# A nanobody against a phage protein, mutation by mutation

The starting design was a nanobody (VHH) that sat against its target, a phage protein, using its framework face and its CDR2 and CDR3 loops.

Target sequence: MSIFEQFRHYLATARLIDGFTVQMVTWIEQKGDGGKAQYMVFQPSGGTGRLDDLSADDNVQVILVSGQNDPQPVIQRAQEILDYVAAHPDDDCLNAVFNLGGMPTPIPTQENRYIIRLLFRCTS

Starting nanobody: QLQLVESGGGLVQAGGSLRLSCTASGSLGDAGWFRQGPGKEREFVAYILRSGGRTYYADSVKGRFTISRDNAKNTLYLQMNSLKSEDTAVYYCAADRGGLLGRNVWGKGTRVTVSS

Every structure and binding outcome here came from computation, not experiment. Numbering runs sequentially along each chain, not by an antibody scheme, and residues belong to the binder unless identified as the target's.

Framework residues F34, R42, F44, Y47 and W106 covered the target strand and loop from M24 to I28. Around CDR2, Y56 rested against target F4 and P44, and R54 formed a salt bridge with target D57. In CDR3, L100 and L101 met target I107 and I115, while R103 paired with target E111.

## CDR3 and the target's R117

Trial 1 made Y56->K/L101->I, and predicted binding was reduced. Lysine put a charge where a ring had met target F4 and P44, and isoleucine reshaped the side chain facing target I115. The variant could not be placed reliably, leaving the cause uncertain.

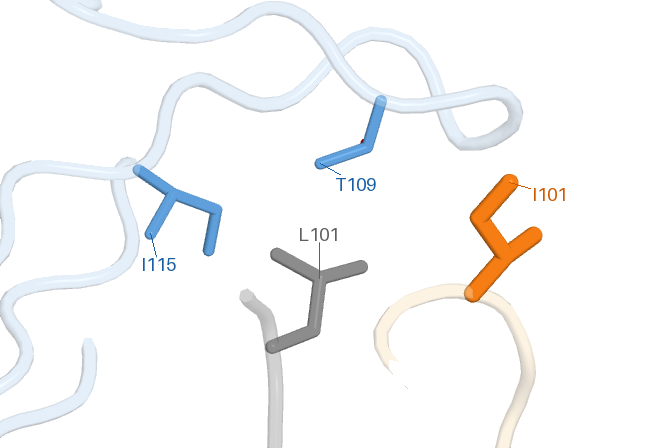
L101->I overlaid on the earlier pose, with the old side chain gray, the new one orange, and target T109 and I115 blue. These views use one predicted model apiece and draw its polar contacts as dashes; the description keeps to bonds found in a majority of the models.

Trial 2, G102->S/N104->M, greatly improved predicted binding. Serine kept the backbone hydrogen bond to target T26 and added a bond to target R117, which the G99 backbone now also engaged. Methionine gave up asparagine's hydrogen bond to target T26 but still lay against it. Better anchoring of the arginine may have helped, though neither mutation was tested alone. Both entered the baseline, the best design so far, on which each new trial was built.

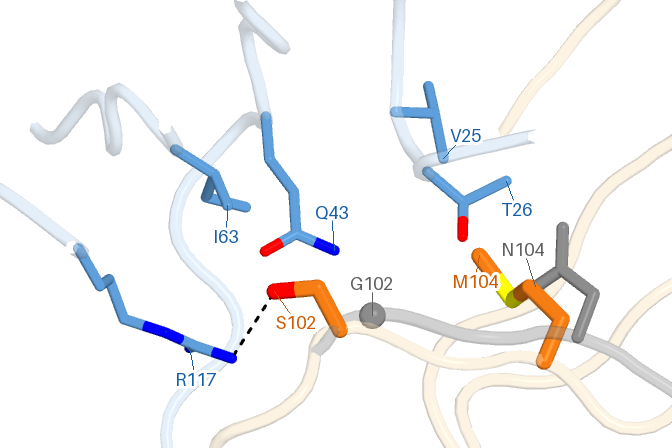
G102->S/N104->M beside target V25, T26 and R117.

With R50->N/R103->W in trial 3, predicted binding was sharply reduced. R50 had only grazed target G47, so the likelier cost was trading R103's salt bridge with target E111 for packing against target W27 and I115. The bonds from G99 and S102 to target R117 also disappeared.

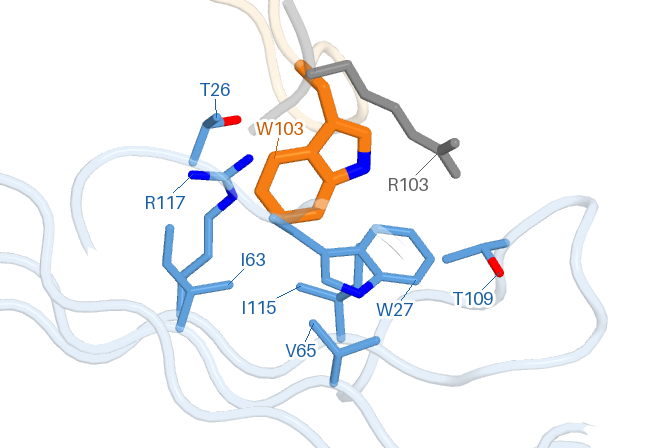
R103->W near target W27, I115 and R117.

Trial 4 combined L100->V/S102->R/R103->L and reduced predicted binding. The shorter valine kept its backbone bond to target R117 but no longer reached target I107. Position 102 lost both hydrogen bonds, and leucine could not replace the salt bridge to target E111.

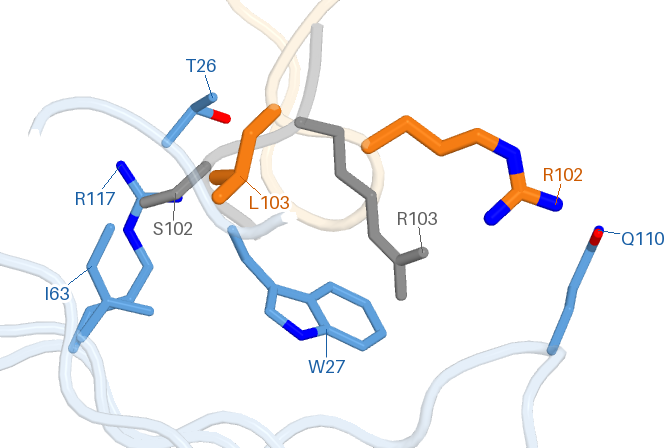
S102->R/R103->L near target T26, Q110 and R117, with the old binder overlaid on the new pose.

In trial 5, G99->F/L101->I reduced predicted binding. Phenylalanine found no lasting partner, while residue 101 moved from target I107 and I115 to target I63 and R117. Positions 99, 100 and 102 all lost their hydrogen bonds to that arginine, suggesting a disturbed loop.

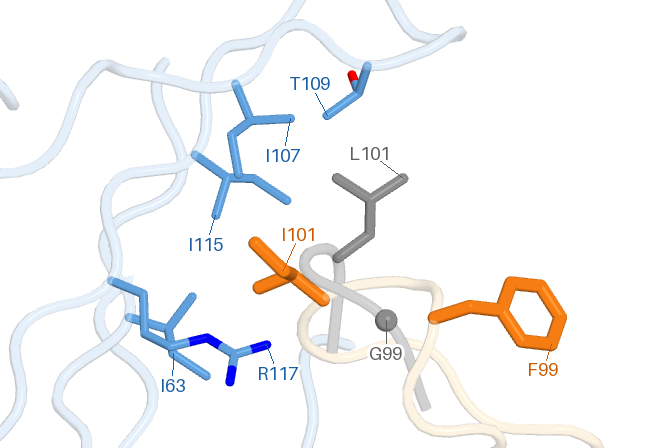
G99->F/L101->I among target I63, I107, I115 and R117.

## The target's F4 patch and the loop after P44

Predicted binding was greatly reduced by Y47->T/Y56->V/L100->I/S102->T in trial 6. The tyrosines had together covered target S2, F4, V25 and P44. Smaller side chains may have left that surface bare, but no dependable pose emerged to confirm this.

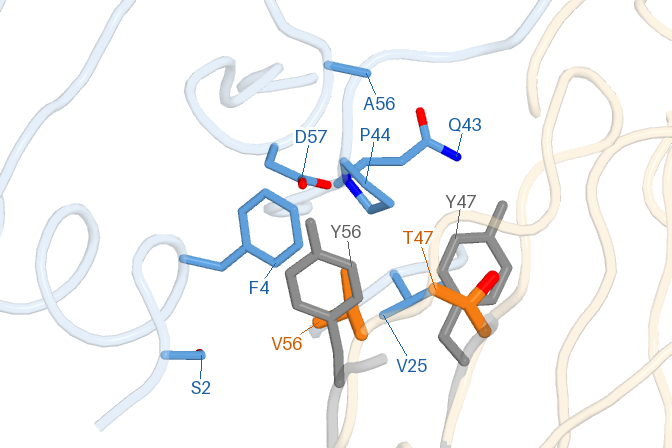
Y47->T/Y56->V near target F4, V25 and P44.

Trial 7, L49->R/G99->L, strongly reduced predicted binding. Where L49 had made little contact, arginine gained a bond to the target S45 backbone and a salt bridge with target D52. Position 99 lost its backbone bond to target R117. The contacts alone did not explain so large a drop.

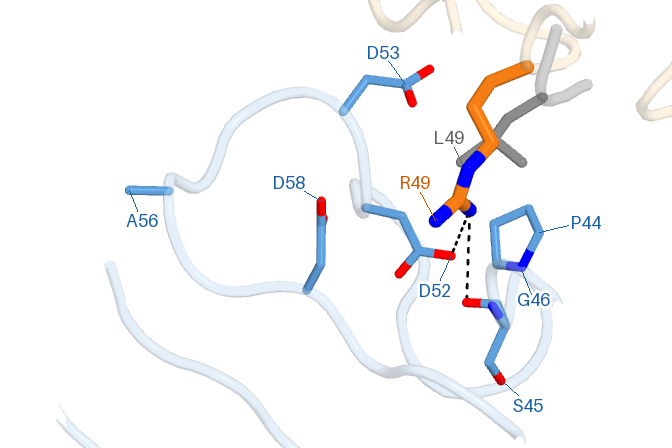
L49->R beside target S45, G46 and D52.

Trial 8 introduced D30->N/D96->K/L101->E, and predicted binding was severely reduced, with no trustworthy pose. Neither aspartate had engaged the target much, whereas L101 had lain against target I107 and I115. A carboxylate plausibly suited that hydrophobic surface poorly, since burying it requires stripping away water.

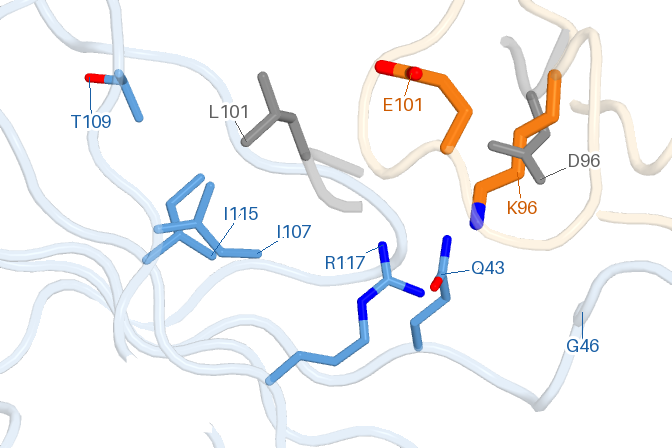
D96->K/L101->E overlaid on the earlier pose, near target Q43, I107 and I115.

In trial 9, D30->N/Y56->L/G98->L improved predicted binding and became the baseline. N30, in CDR1, bonded to the target G46 backbone. Leucine 56 left the tyrosine's site for target E5 and M24, and R54 settled against target I3 and F4, giving up its salt bridge to target D57, which S51 now engaged. L98 made no steady contact, and G99 and L100 loosened their hold. The smaller residue at 56 may have made room for this rearrangement, but its effect was not isolated.

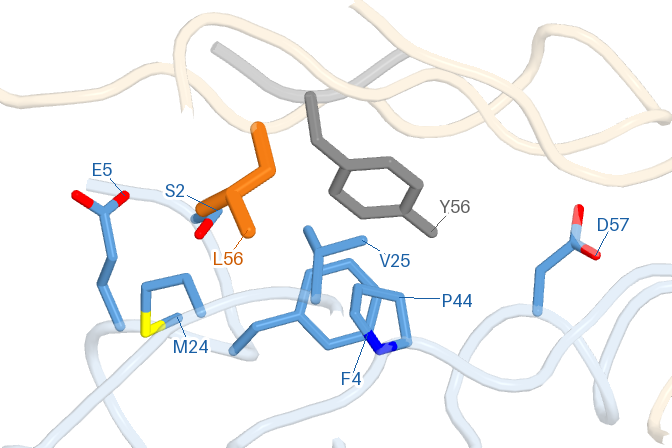
Y56->L among target F4, E5, M24 and P44.

## Either side of target Q43

Trial 10 tested N30->H/L101->E/M104->Y, which greatly reduced predicted binding. The replaced residues had held target G46, I107 and R117, and V25 and T26, respectively. Glutamate at 101 was again a suspect, although without a reliable pose the blame could not be assigned.

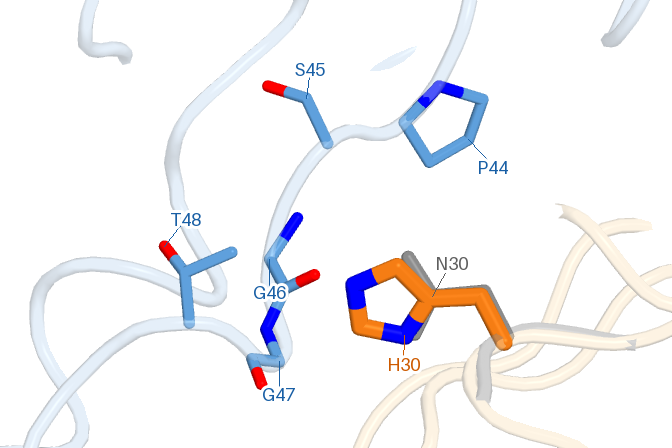
N30->H overlaid on the earlier pose, beside target S45, G46 and G47.

After R50->K/G53->S/S102->E in trial 11, predicted binding was essentially unchanged, and the baseline stayed. S102 had by now lost steady contact, whereas glutamate reached target I63 and formed a salt bridge with target R117. S53 bonded to target D57. These gains may have been offset by losing R50's light contacts and R54's packing against target D57.

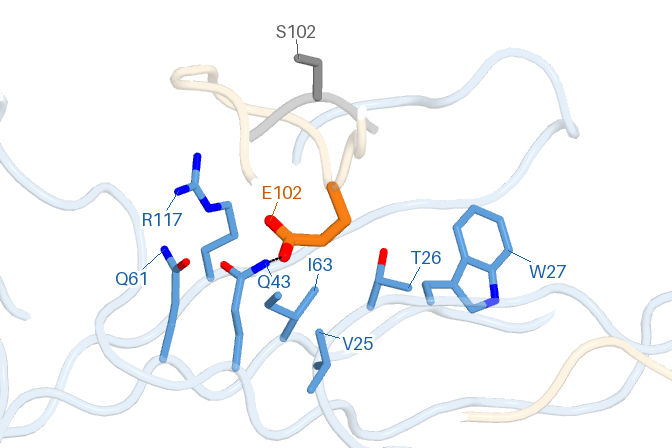
S102->E near target I63 and R117, with the old binder overlaid on the new pose.

Trial 12, N30->M/R50->I, left predicted binding much reduced and the pose unresolved. Both original residues had faced the target's glycine-rich loop, with N30 bonded to target G46. Hydrophobic side chains were probably poor partners for its exposed backbone.

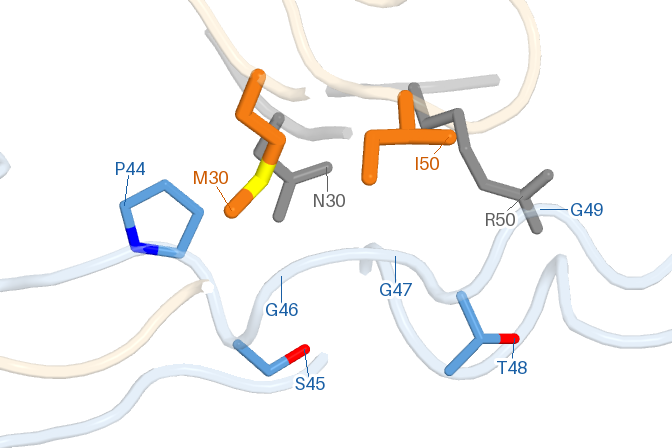
N30->M/R50->I along target G46, G47 and G49.

## CDR2 between target F4 and D57

In trial 13, L49->Y/L56->Y sharply reduced predicted binding. L49 had rested on target D57, and L56 on target E5 and M24. The larger rings may not have fitted, but the model offered no firm placement.

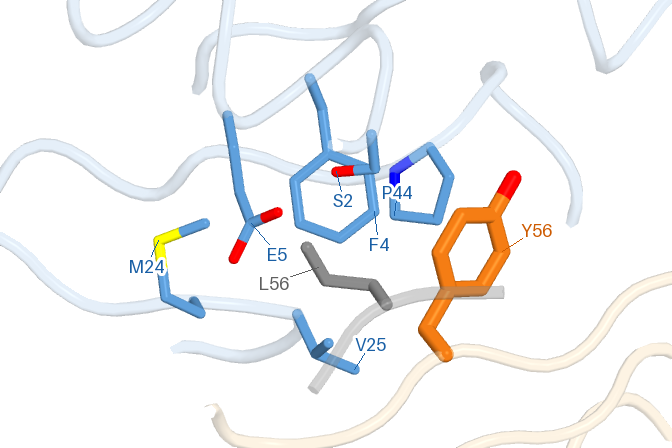
L56->Y near target F4, E5 and M24.

Trial 14 made G29->P/L49->Y/L56->Y, and predicted binding was again greatly reduced. The binder shifted, with Y49 against target G46 and D52 and Y56 back on target S2, F4 and P44. Position 29 stayed out of contact. R54 lost target I3 and F4, and S51 lost target D57, suggesting that Y56 and R54 competed for the same patch.

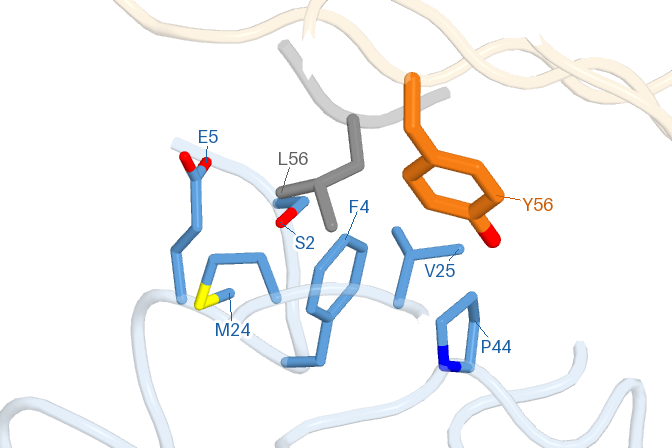
L56->Y beside target S2, F4 and P44.

A large reduction in predicted binding followed L49->Y/L56->Y/L98->S in trial 15. No convincing pose was found. Since L98 had no steady target partner, the recurring tyrosine pair was the likelier cause.

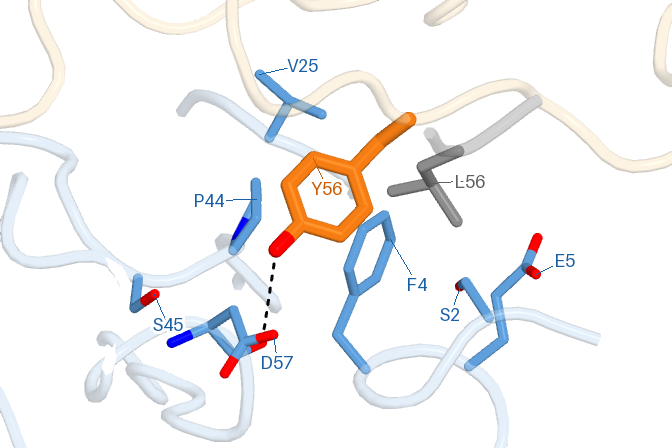
L56->Y with target F4, E5 and P44.

## CDR2 and CDR3 together

Trial 16, L56->Y/G99->S/L100->E, strongly reduced predicted binding. Positions 99 and 100 had little or no contact before or after. Even with L49 retained, Y56 returned to target F4, and the same S51 and R54 contacts vanished as in trial 14.

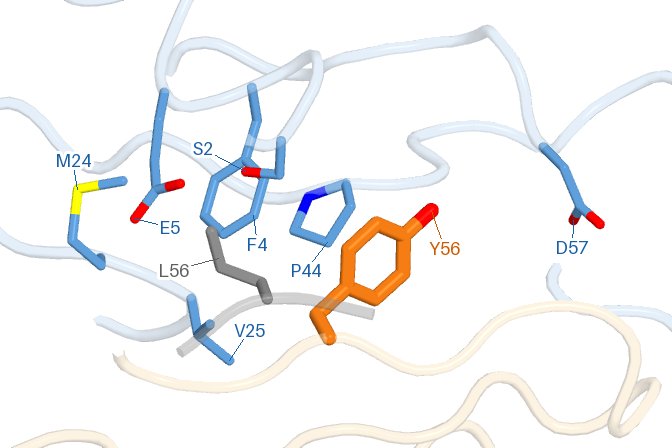
L56->Y near target F4, P44 and D57.

With L56->Y/R97->N/G99->D/S102->I in trial 17, predicted binding was heavily reduced. I102 gained packing against target I63 and I115, while N97 and D99 found no partners. The pose shifted, Y56 again occupied target F4, L49 and S51 lost target D57, and R54 lost target I3.

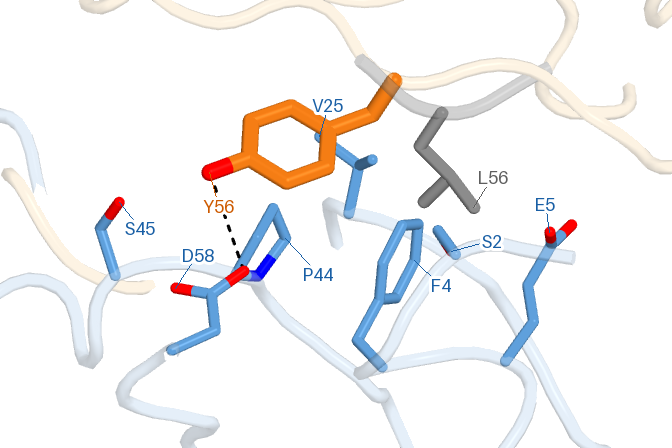
L56->Y among target S2, F4 and P44.

Trial 18 brought together G53->S/G99->S/L100->E/S102->E, and predicted binding was improved. S53 bonded to target D57, though R54 stopped packing there. Unlike the disengaged serine, E102 formed a salt bridge with target R117, lay against target I63 and I115, and bonded through its backbone to target T26 and W27. S99 made no steady contact, and E100 only brushed target R117. Trial 11 had included S53 and E102 without a gain, so keeping R50 or changing positions 99 and 100 presumably mattered.

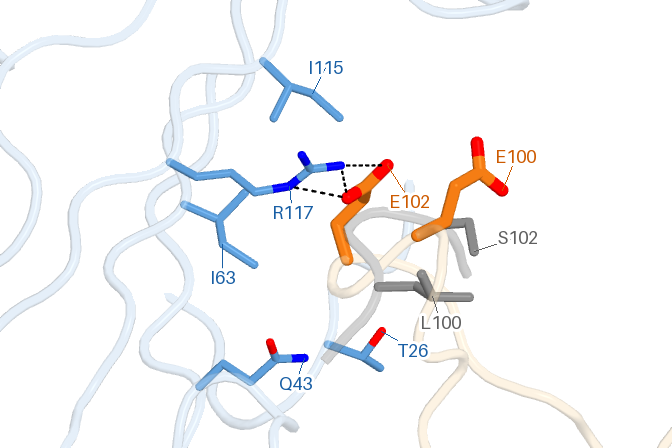
L100->E/S102->E near target T26, I63, I115 and R117, with the old binder overlaid on the new pose.

## The whole interface

The trial 18 design was the best overall, with predicted binding greatly improved over the start. It carried D30->N/G53->S/Y56->L/G98->L/G99->S/L100->E/G102->E/N104->M.

Final nanobody: QLQLVESGGGLVQAGGSLRLSCTASGSLGNAGWFRQGPGKEREFVAYILRSGSRTLYADSVKGRFTISRDNAKNTLYLQMNSLKSEDTAVYYCAADRLSELERMVWGKGTRVTVSS

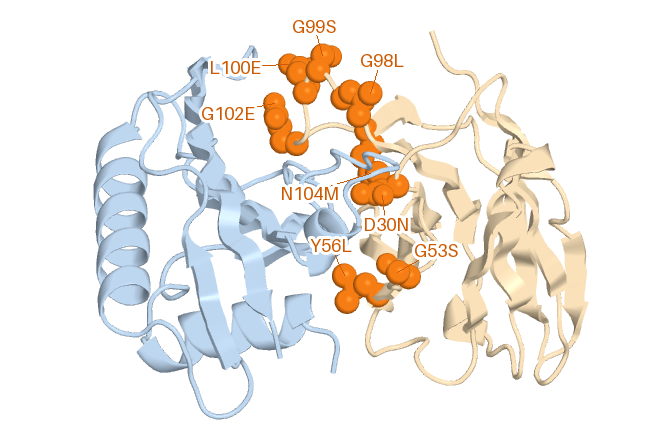
The final complex, with the target pale blue, the binder pale orange, and side chains that differ from the start as orange spheres.

The predictions favored a hydrophobic face, made of F34, F44, Y47, M104 and W106, over target M24 to I28. In CDR3, they favored complementary charges, with glutamate at 102 for target R117 and arginine at 103 for target E111. Around CDR2, the preferred arrangement put leucine at 56 against target M24, R54 on target I3 and F4 and paired with target D58, and small hydroxyl side chains at 51 and 53 for target D57. Polar N30 and R50 were retained near the target's glycine-rich loop.

The predictions disfavored variants that restored tyrosine at 56 after CDR2 had rearranged, enlarged L49, replaced L101 or R103, or made both 30 and 50 hydrophobic. Because mutations always came in groups, these preferences are inferences. New contacts were generally not enough when established ones were lost elsewhere.